# A nanobody's interface with an ABM domain-containing protein

The target, an ABM domain-containing protein: MIARIWKGRTKPEHFEEYSQFMRDRAIPDYKSTEGFVKLTFLRRRDEDFAYFELITFWQNMEVIKNFAGDDHDKAKYYPEDKKYLIDFPKEVRHFEVFANERLD

The starting nanobody, numbered sequentially along its chain: QLQLVESGGGLVQPGGSLRLSCEASGFTVSSNSMYWYRQAPGKQRELVAFILSGGSISYADSVKGRFTISRDNAKNTVYLQMNSLRPEDTAIYYCVTAELRGSDLVEYWGKGTPVTVSS

A model of the two together, with the target as the first chain:
Amino acid sequence: MIARIWKGRTKPEHFEEYSQFMRDRAIPDYKSTEGFVKLTFLRRRDEDFAYFELITFWQNMEVIKNFAGDDHDKAKYYPEDKKYLIDFPKEVRHFEVFANERLD
Amino acid sequence: QLQLVESGGGLVQPGGSLRLSCEASGFTVSSNSMYWYRQAPGKQRELVAFILSGGSISYADSVKGRFTISRDNAKNTVYLQMNSLRPEDTAIYYCVTAELRGSDLVEYWGKGTPVTVSS
């Protein structure tokens, strides 16, 4: 299982609106993509920015290549991201999940 | 110059079909994510379907099973096959892409093709 991590930020006033955009658009799209496993989307806000960390989990690197194309380390963006994001990181990082524990 | 030209819209009865085309120039549809949006009168634009550069396809719940997105790389064209059309599918349909140019996300929108579903 592979984790794909993207980090981004918006103006503080877009904190809720960008979160809602992800619930309405991005999350359903991930859930319908072959080889997607789960996601954990994180946010925080201070006086200067709203910060987002989007962690998606995939079966393997092959399904990520089907999702992202040949240049799978590139970040992918929706047209609406231009309204919210202050910057556009070009790359994302992939991590092998070596432990995945929960307390029962 | 990057351009997107939609065609194939028109007036159709409920239950009918239309195929929208989006011809691209200045880039290749096979190397870019391509999106269909629509905007009904008095409503916000909504995503209808997309095909990612890797070939993955997604649909809005309201059109799943009725609409099919596809691309023809030889013609540099993306299609939206719309079947079982309903009055609520009435909208202007836009072909869209976005790309990074340096540190900027640049979006490209076609002029749109109107679709009216009415008896």

All structures, and all verdicts on whether binding rose, fell or held, were computed rather than measured.

## CDR2 and its neighbours

The first mutant, S53T with G54S, was classified as reducing predicted affinity. In the binder's CDR2, S53 had hydrogen-bonded to target K76, while G54 had grazed target K65, N66, F67 and G69. The mutant could not be placed reliably, so a lost bond and crowding were only possible explanations. The starting sequence remained the working design.

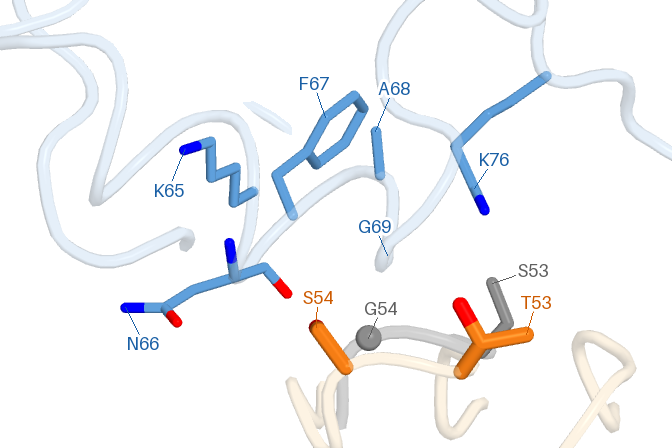
S53T and G54S overlaid on the earlier pose near target K65 to G69 and K76, with old side chains gray, new ones orange and target residues blue. Dashes in these pictures mark polar contacts in a single prediction; the text goes by what most predictions agree on, which may be fewer bonds.

Predicted affinity after Y35V and L52R stood below that of the working design. Y35 in CDR1 had rested on target Y78 and P79 and hydrogen-bonded to the backbone of Y77, while L52 in CDR2 had leaned on target F67. No dependable pose emerged, but losing the ring or bringing a charge to F67 could have been costly.

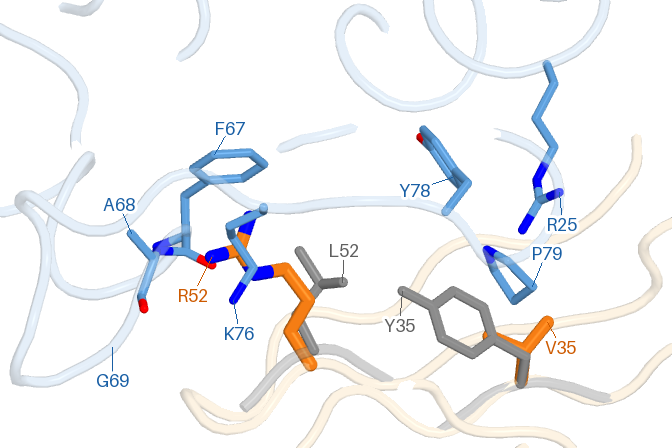
Y35V and L52R overlaid on the earlier pose near target F67, Y78 and P79.

After G54S and V96I, the binder was expected to bind more loosely. V96 in CDR3 had sat against target P79, and the new arrangement was uncertain. G54S had now appeared in two weaker predictions, which cast suspicion on serine there without isolating it.

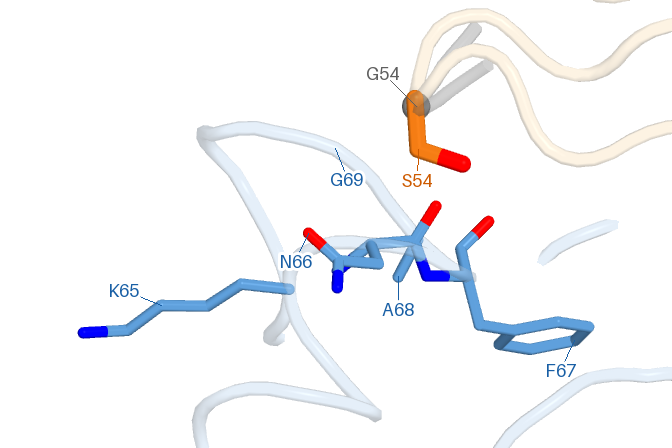
G54S overlaid on the earlier pose beside target K65 to G69.

All told, the S33D and S56H mutant was predicted to bind more strongly, and it became the working design. S33 in CDR1 had lacked a steady partner, whereas D33 formed a salt bridge with target K76. In CDR2, S56 had only brushed target T33 and F67. The larger H56 lay against T33, hydrogen-bonded to it and made a backbone-to-backbone bond with target N66. Either mutation could have supplied the gain.

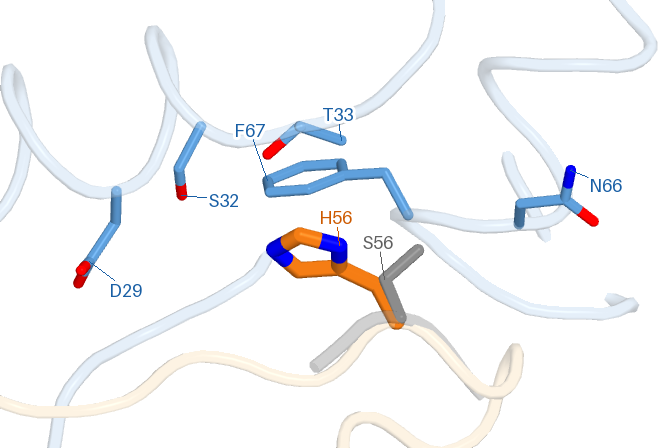
S56H among target S32, T33, N66 and F67.

## CDR3 and the target surface around K82

With L100I and R101V in CDR3, the binder matched the working design in predicted affinity. I100 kept leucine's contacts with target Y77, F88 and K90, as might suit a similarly sized hydrophobic residue, and position 101 had no steady partner in either form. Binder A98 lost contact with target P79. Neither mutation was kept.

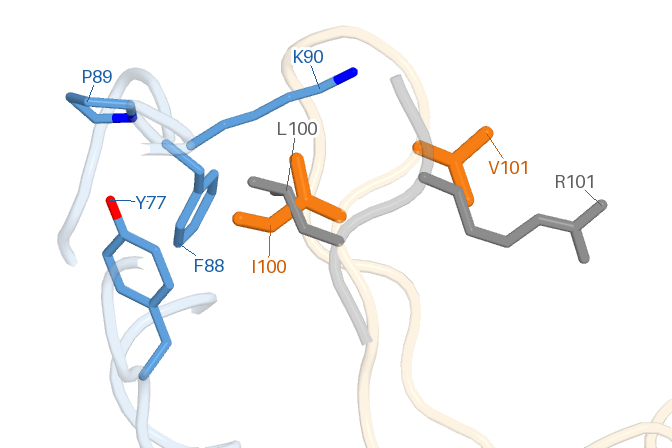
L100I and R101V near target Y77, F88 and K90.

The mutant with S58L and E107Y was classified as sharply reducing predicted affinity. S58 in CDR2 had hydrogen-bonded to target D29, and E107 in CDR3 had lain against target P79 and K82. Leucine's side chain cannot make that bond, and tyrosine removed a negative charge near a lysine. Without a trustworthy pose, neither explanation could be checked.

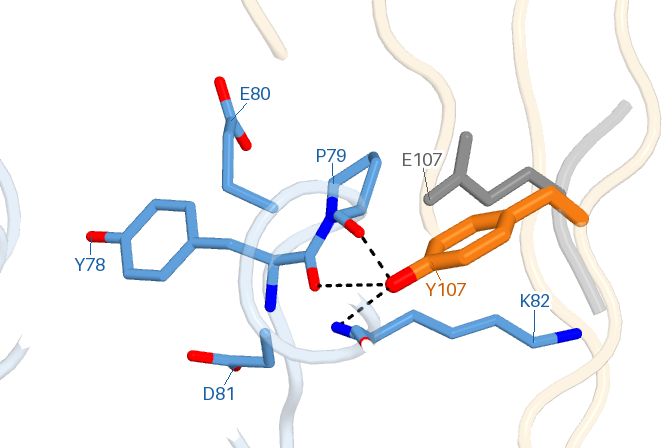
E107Y beside target Y78 to K82.

Modelled affinity after G55F and L105E fell far below that of the working design. G55 in CDR2 had merely skimmed target N66, but L105 in CDR3 had nestled among target Y77, D81, K82 and F88, its backbone bonded to K82. The mutant's placement was unresolved. A carboxylate would plausibly fare badly between aromatic rings and an aspartate, although the bulk of F55 might also have interfered.

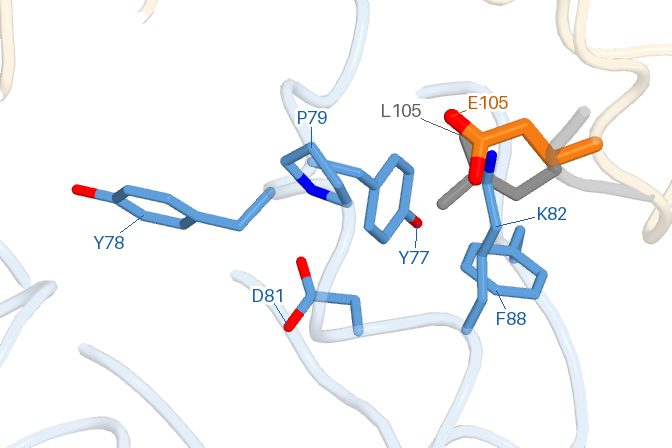
L105E among target Y77, D81, K82 and F88.

After S103D and D104E in CDR3, the binder was expected to bind as before, and the pair was set aside. Position 103 still only grazed target F88. The longer E104 lost the salt bridge from D104 to target K82, while binder H56 gained a hydrogen bond to target S32. That bridge thus seemed dispensable, or its loss was offset.

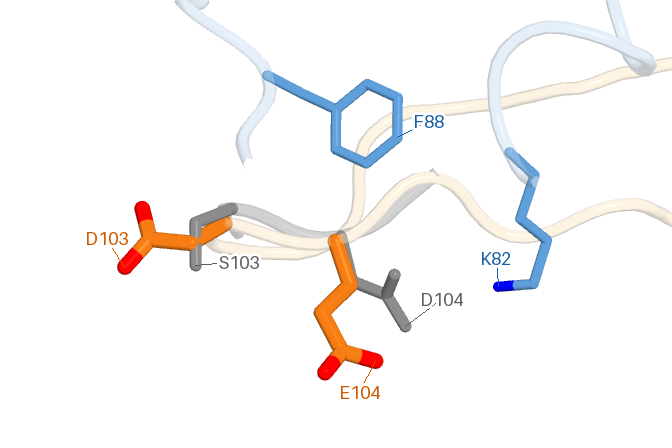
S103D and D104E near target K82 and F88.

## Around target D29 and R25

Overall, the G54A and S58G mutant bound no differently in the prediction and was not carried forward. A54 stayed in light contact with the target around N66, so this part of CDR2 apparently had room for a methyl group. G58 gave up the hydrogen bond to target D29, suggesting that serine had contributed little.

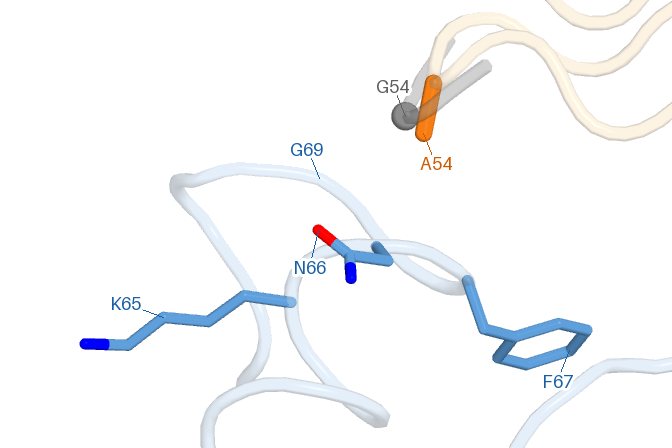
G54A beside target K65, N66, F67 and G69.

With S53I and S58R in place, the binder was predicted to outperform the working design, and replaced it. R58 reached across target P28 and D29, exchanging serine's hydrogen bond for a salt bridge with D29. I53 lost the bond to target K76 and only brushed A68, G69 and K76. Binder H56 gained a bond to target S32, and binder D33 ceased packing against K76. The new charge pair was a plausible source of the gain, though it was never tested alone.

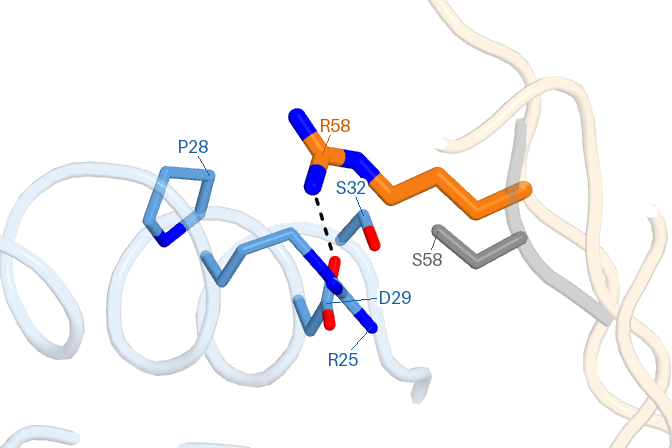
S58R near target R25, P28, D29 and S32.

The Y35D and R58A mutant was classed as strongly affinity-reducing in the computation. D35 traded the ring's contacts with target Y78 and P79 for a salt bridge with R25, but sat near the like-charged target E80. A58 lost hold of target P28 and D29. Elsewhere, binder D33 came unfavorably close to D29, binder L52 shifted from target F67 to D29, and binder Y37 and F50 lost packing. The disruption apparently outweighed the new bridge.

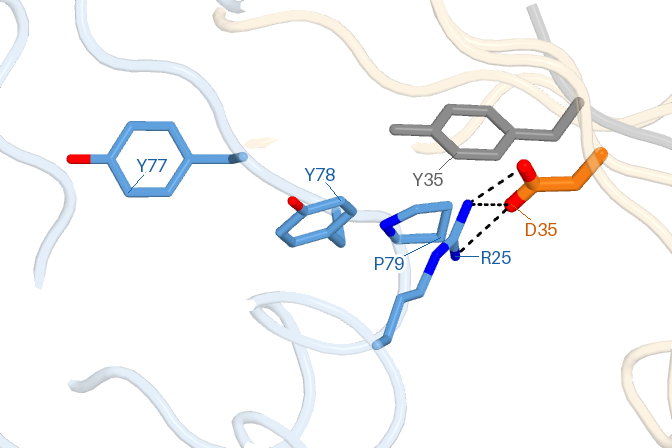
Y35D near target R25, Y78 and P79.

## The target's Y77 to P79 loop and its flanks

Predicted affinity after R58Y and L105S stood far below that of the working design. No reliable complex was obtained. Tyrosine lacked the charge that had paired with target D29, and serine was probably too small and polar to replace leucine against target Y77 and F88.

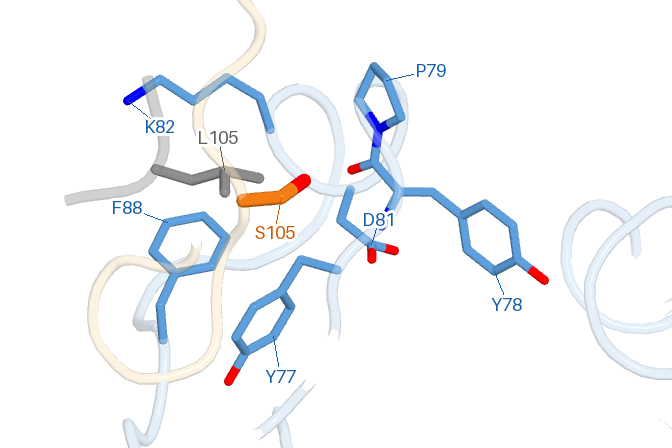
L105S overlaid on the earlier pose among target Y77, D81, K82 and F88.

After Y35Q and G102D, the binder was modelled as binding much as before, and the working design stayed unchanged. Q35 lost contact with target Y78 but kept P79 and hydrogen-bonded to R25, perhaps an even trade. In CDR3, D102 lost glycine's faint contact with target K90, while binder H56 gained a bond to the backbone of target S32. A ring at position 35 therefore appeared not to be essential.

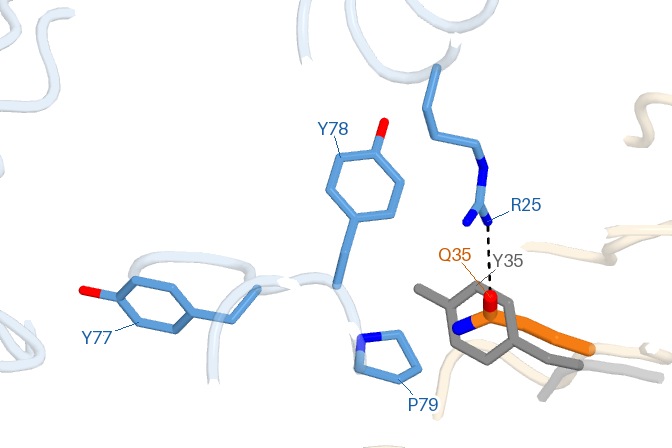
Y35Q near target R25, Y78 and P79.

All told, the Y35W and L52G mutant was predicted to bind far more strongly, and it became the working design. W35 lay on target Y78 and P79, as tyrosine had, while G52 gave up the contact with target F67. Binder H56 gained a bond to the backbone of target S32, and binder F50 lost contact with target D29. These contacts did not readily explain so large a gain. The broader indole may have covered the loop better, with glycine making room for it.

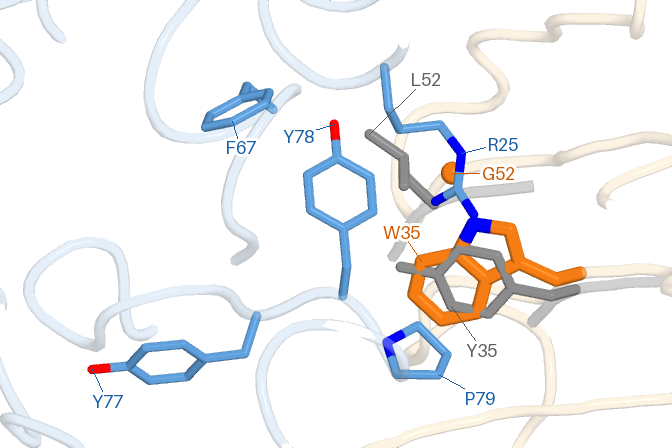
Y35W and L52G near target F67, Y78 and P79.

With A98L and L100I in CDR3, the binder was level with the working design in the prediction, and neither mutation was adopted. L98 added target Y77 and Y78 to alanine's contact with P79, while I100 exchanged target F88 for K74. Among other shifts, binder S103 gained a backbone bond with F88 and binder V96 lost P79. The extra bulk seemed to rearrange the packing without improving it.

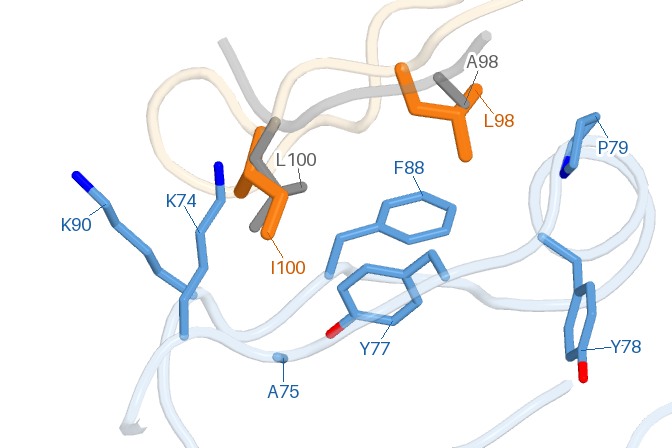
A98L and L100I near target K74, Y77, Y78, P79 and F88.

The D104Y and L105F mutant was classified as greatly reducing predicted affinity. Y104 lost the salt bridge with target K82. F105 spread onto target Y78 and P79 but lost D81 and the backbone bond to K82, and binder A98 came off P79. Because losing the bridge had been tolerated earlier, a poorly fitting phenylalanine was the likelier cause, though an unproven one.

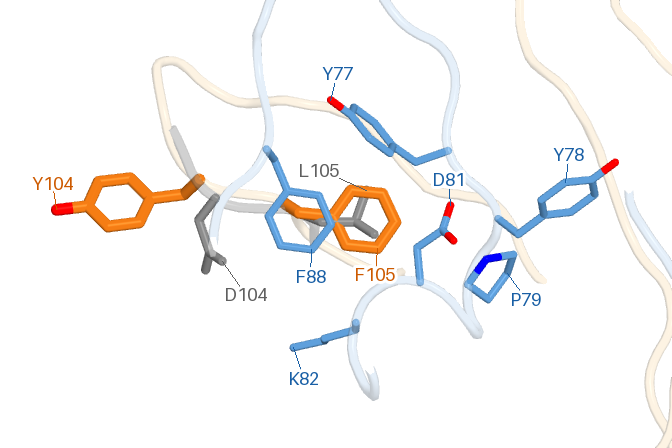
D104Y and L105F among target Y77, P79, K82 and F88.

## The whole interface

The best design carried S33D, Y35W, L52G, S53I, S56H and S58R. Its interface was confidently modelled, and its predicted binding stood far above that of the start.

Its sequence: QLQLVESGGGLVQPGGSLRLSCEASGFTVSSNDMWWYRQAPGKQRELVAFIGIGGHIRYADSVKGRFTISRDNAKNTVYLQMNSLRPEDTAIYYCVTAELRGSDLVEYWGKGTPVTVSS

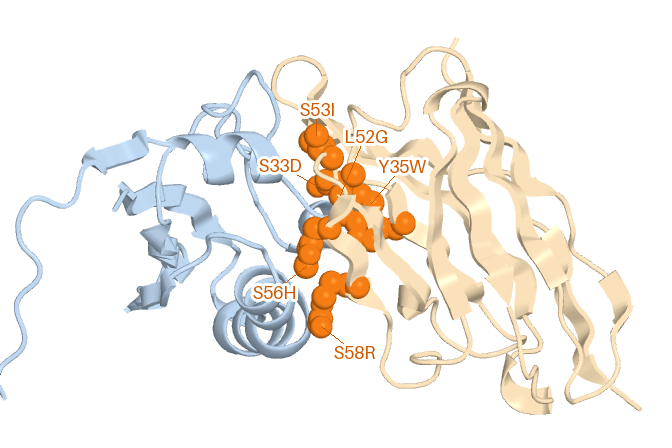
The final complex, with the target pale blue, the binder pale orange and side chains that differ from the start as orange spheres.

The predictions favored a binder that covered the target's Y77 to P79 loop and nearby F88 with hydrophobic side chains: W35 (paired with G52), V96, A98, leucine or isoleucine at 100, and leucine at 105. Framework Y37 and L47, never varied, met target R25, and Y37 also bonded to target E80.

Around that core, they favored complementary polar residues: binder D33 for target K76, R58 for target D29, and H56 for target S32 and T33, with the binder's acidic D104 and E107 beside target K82.

They disfavored mutants with glutamate, serine or phenylalanine at binder position 105, valine or aspartate at 35, serine at 54, or a replacement for R58. Because mutations always came in pairs, each single-position preference remained an inference.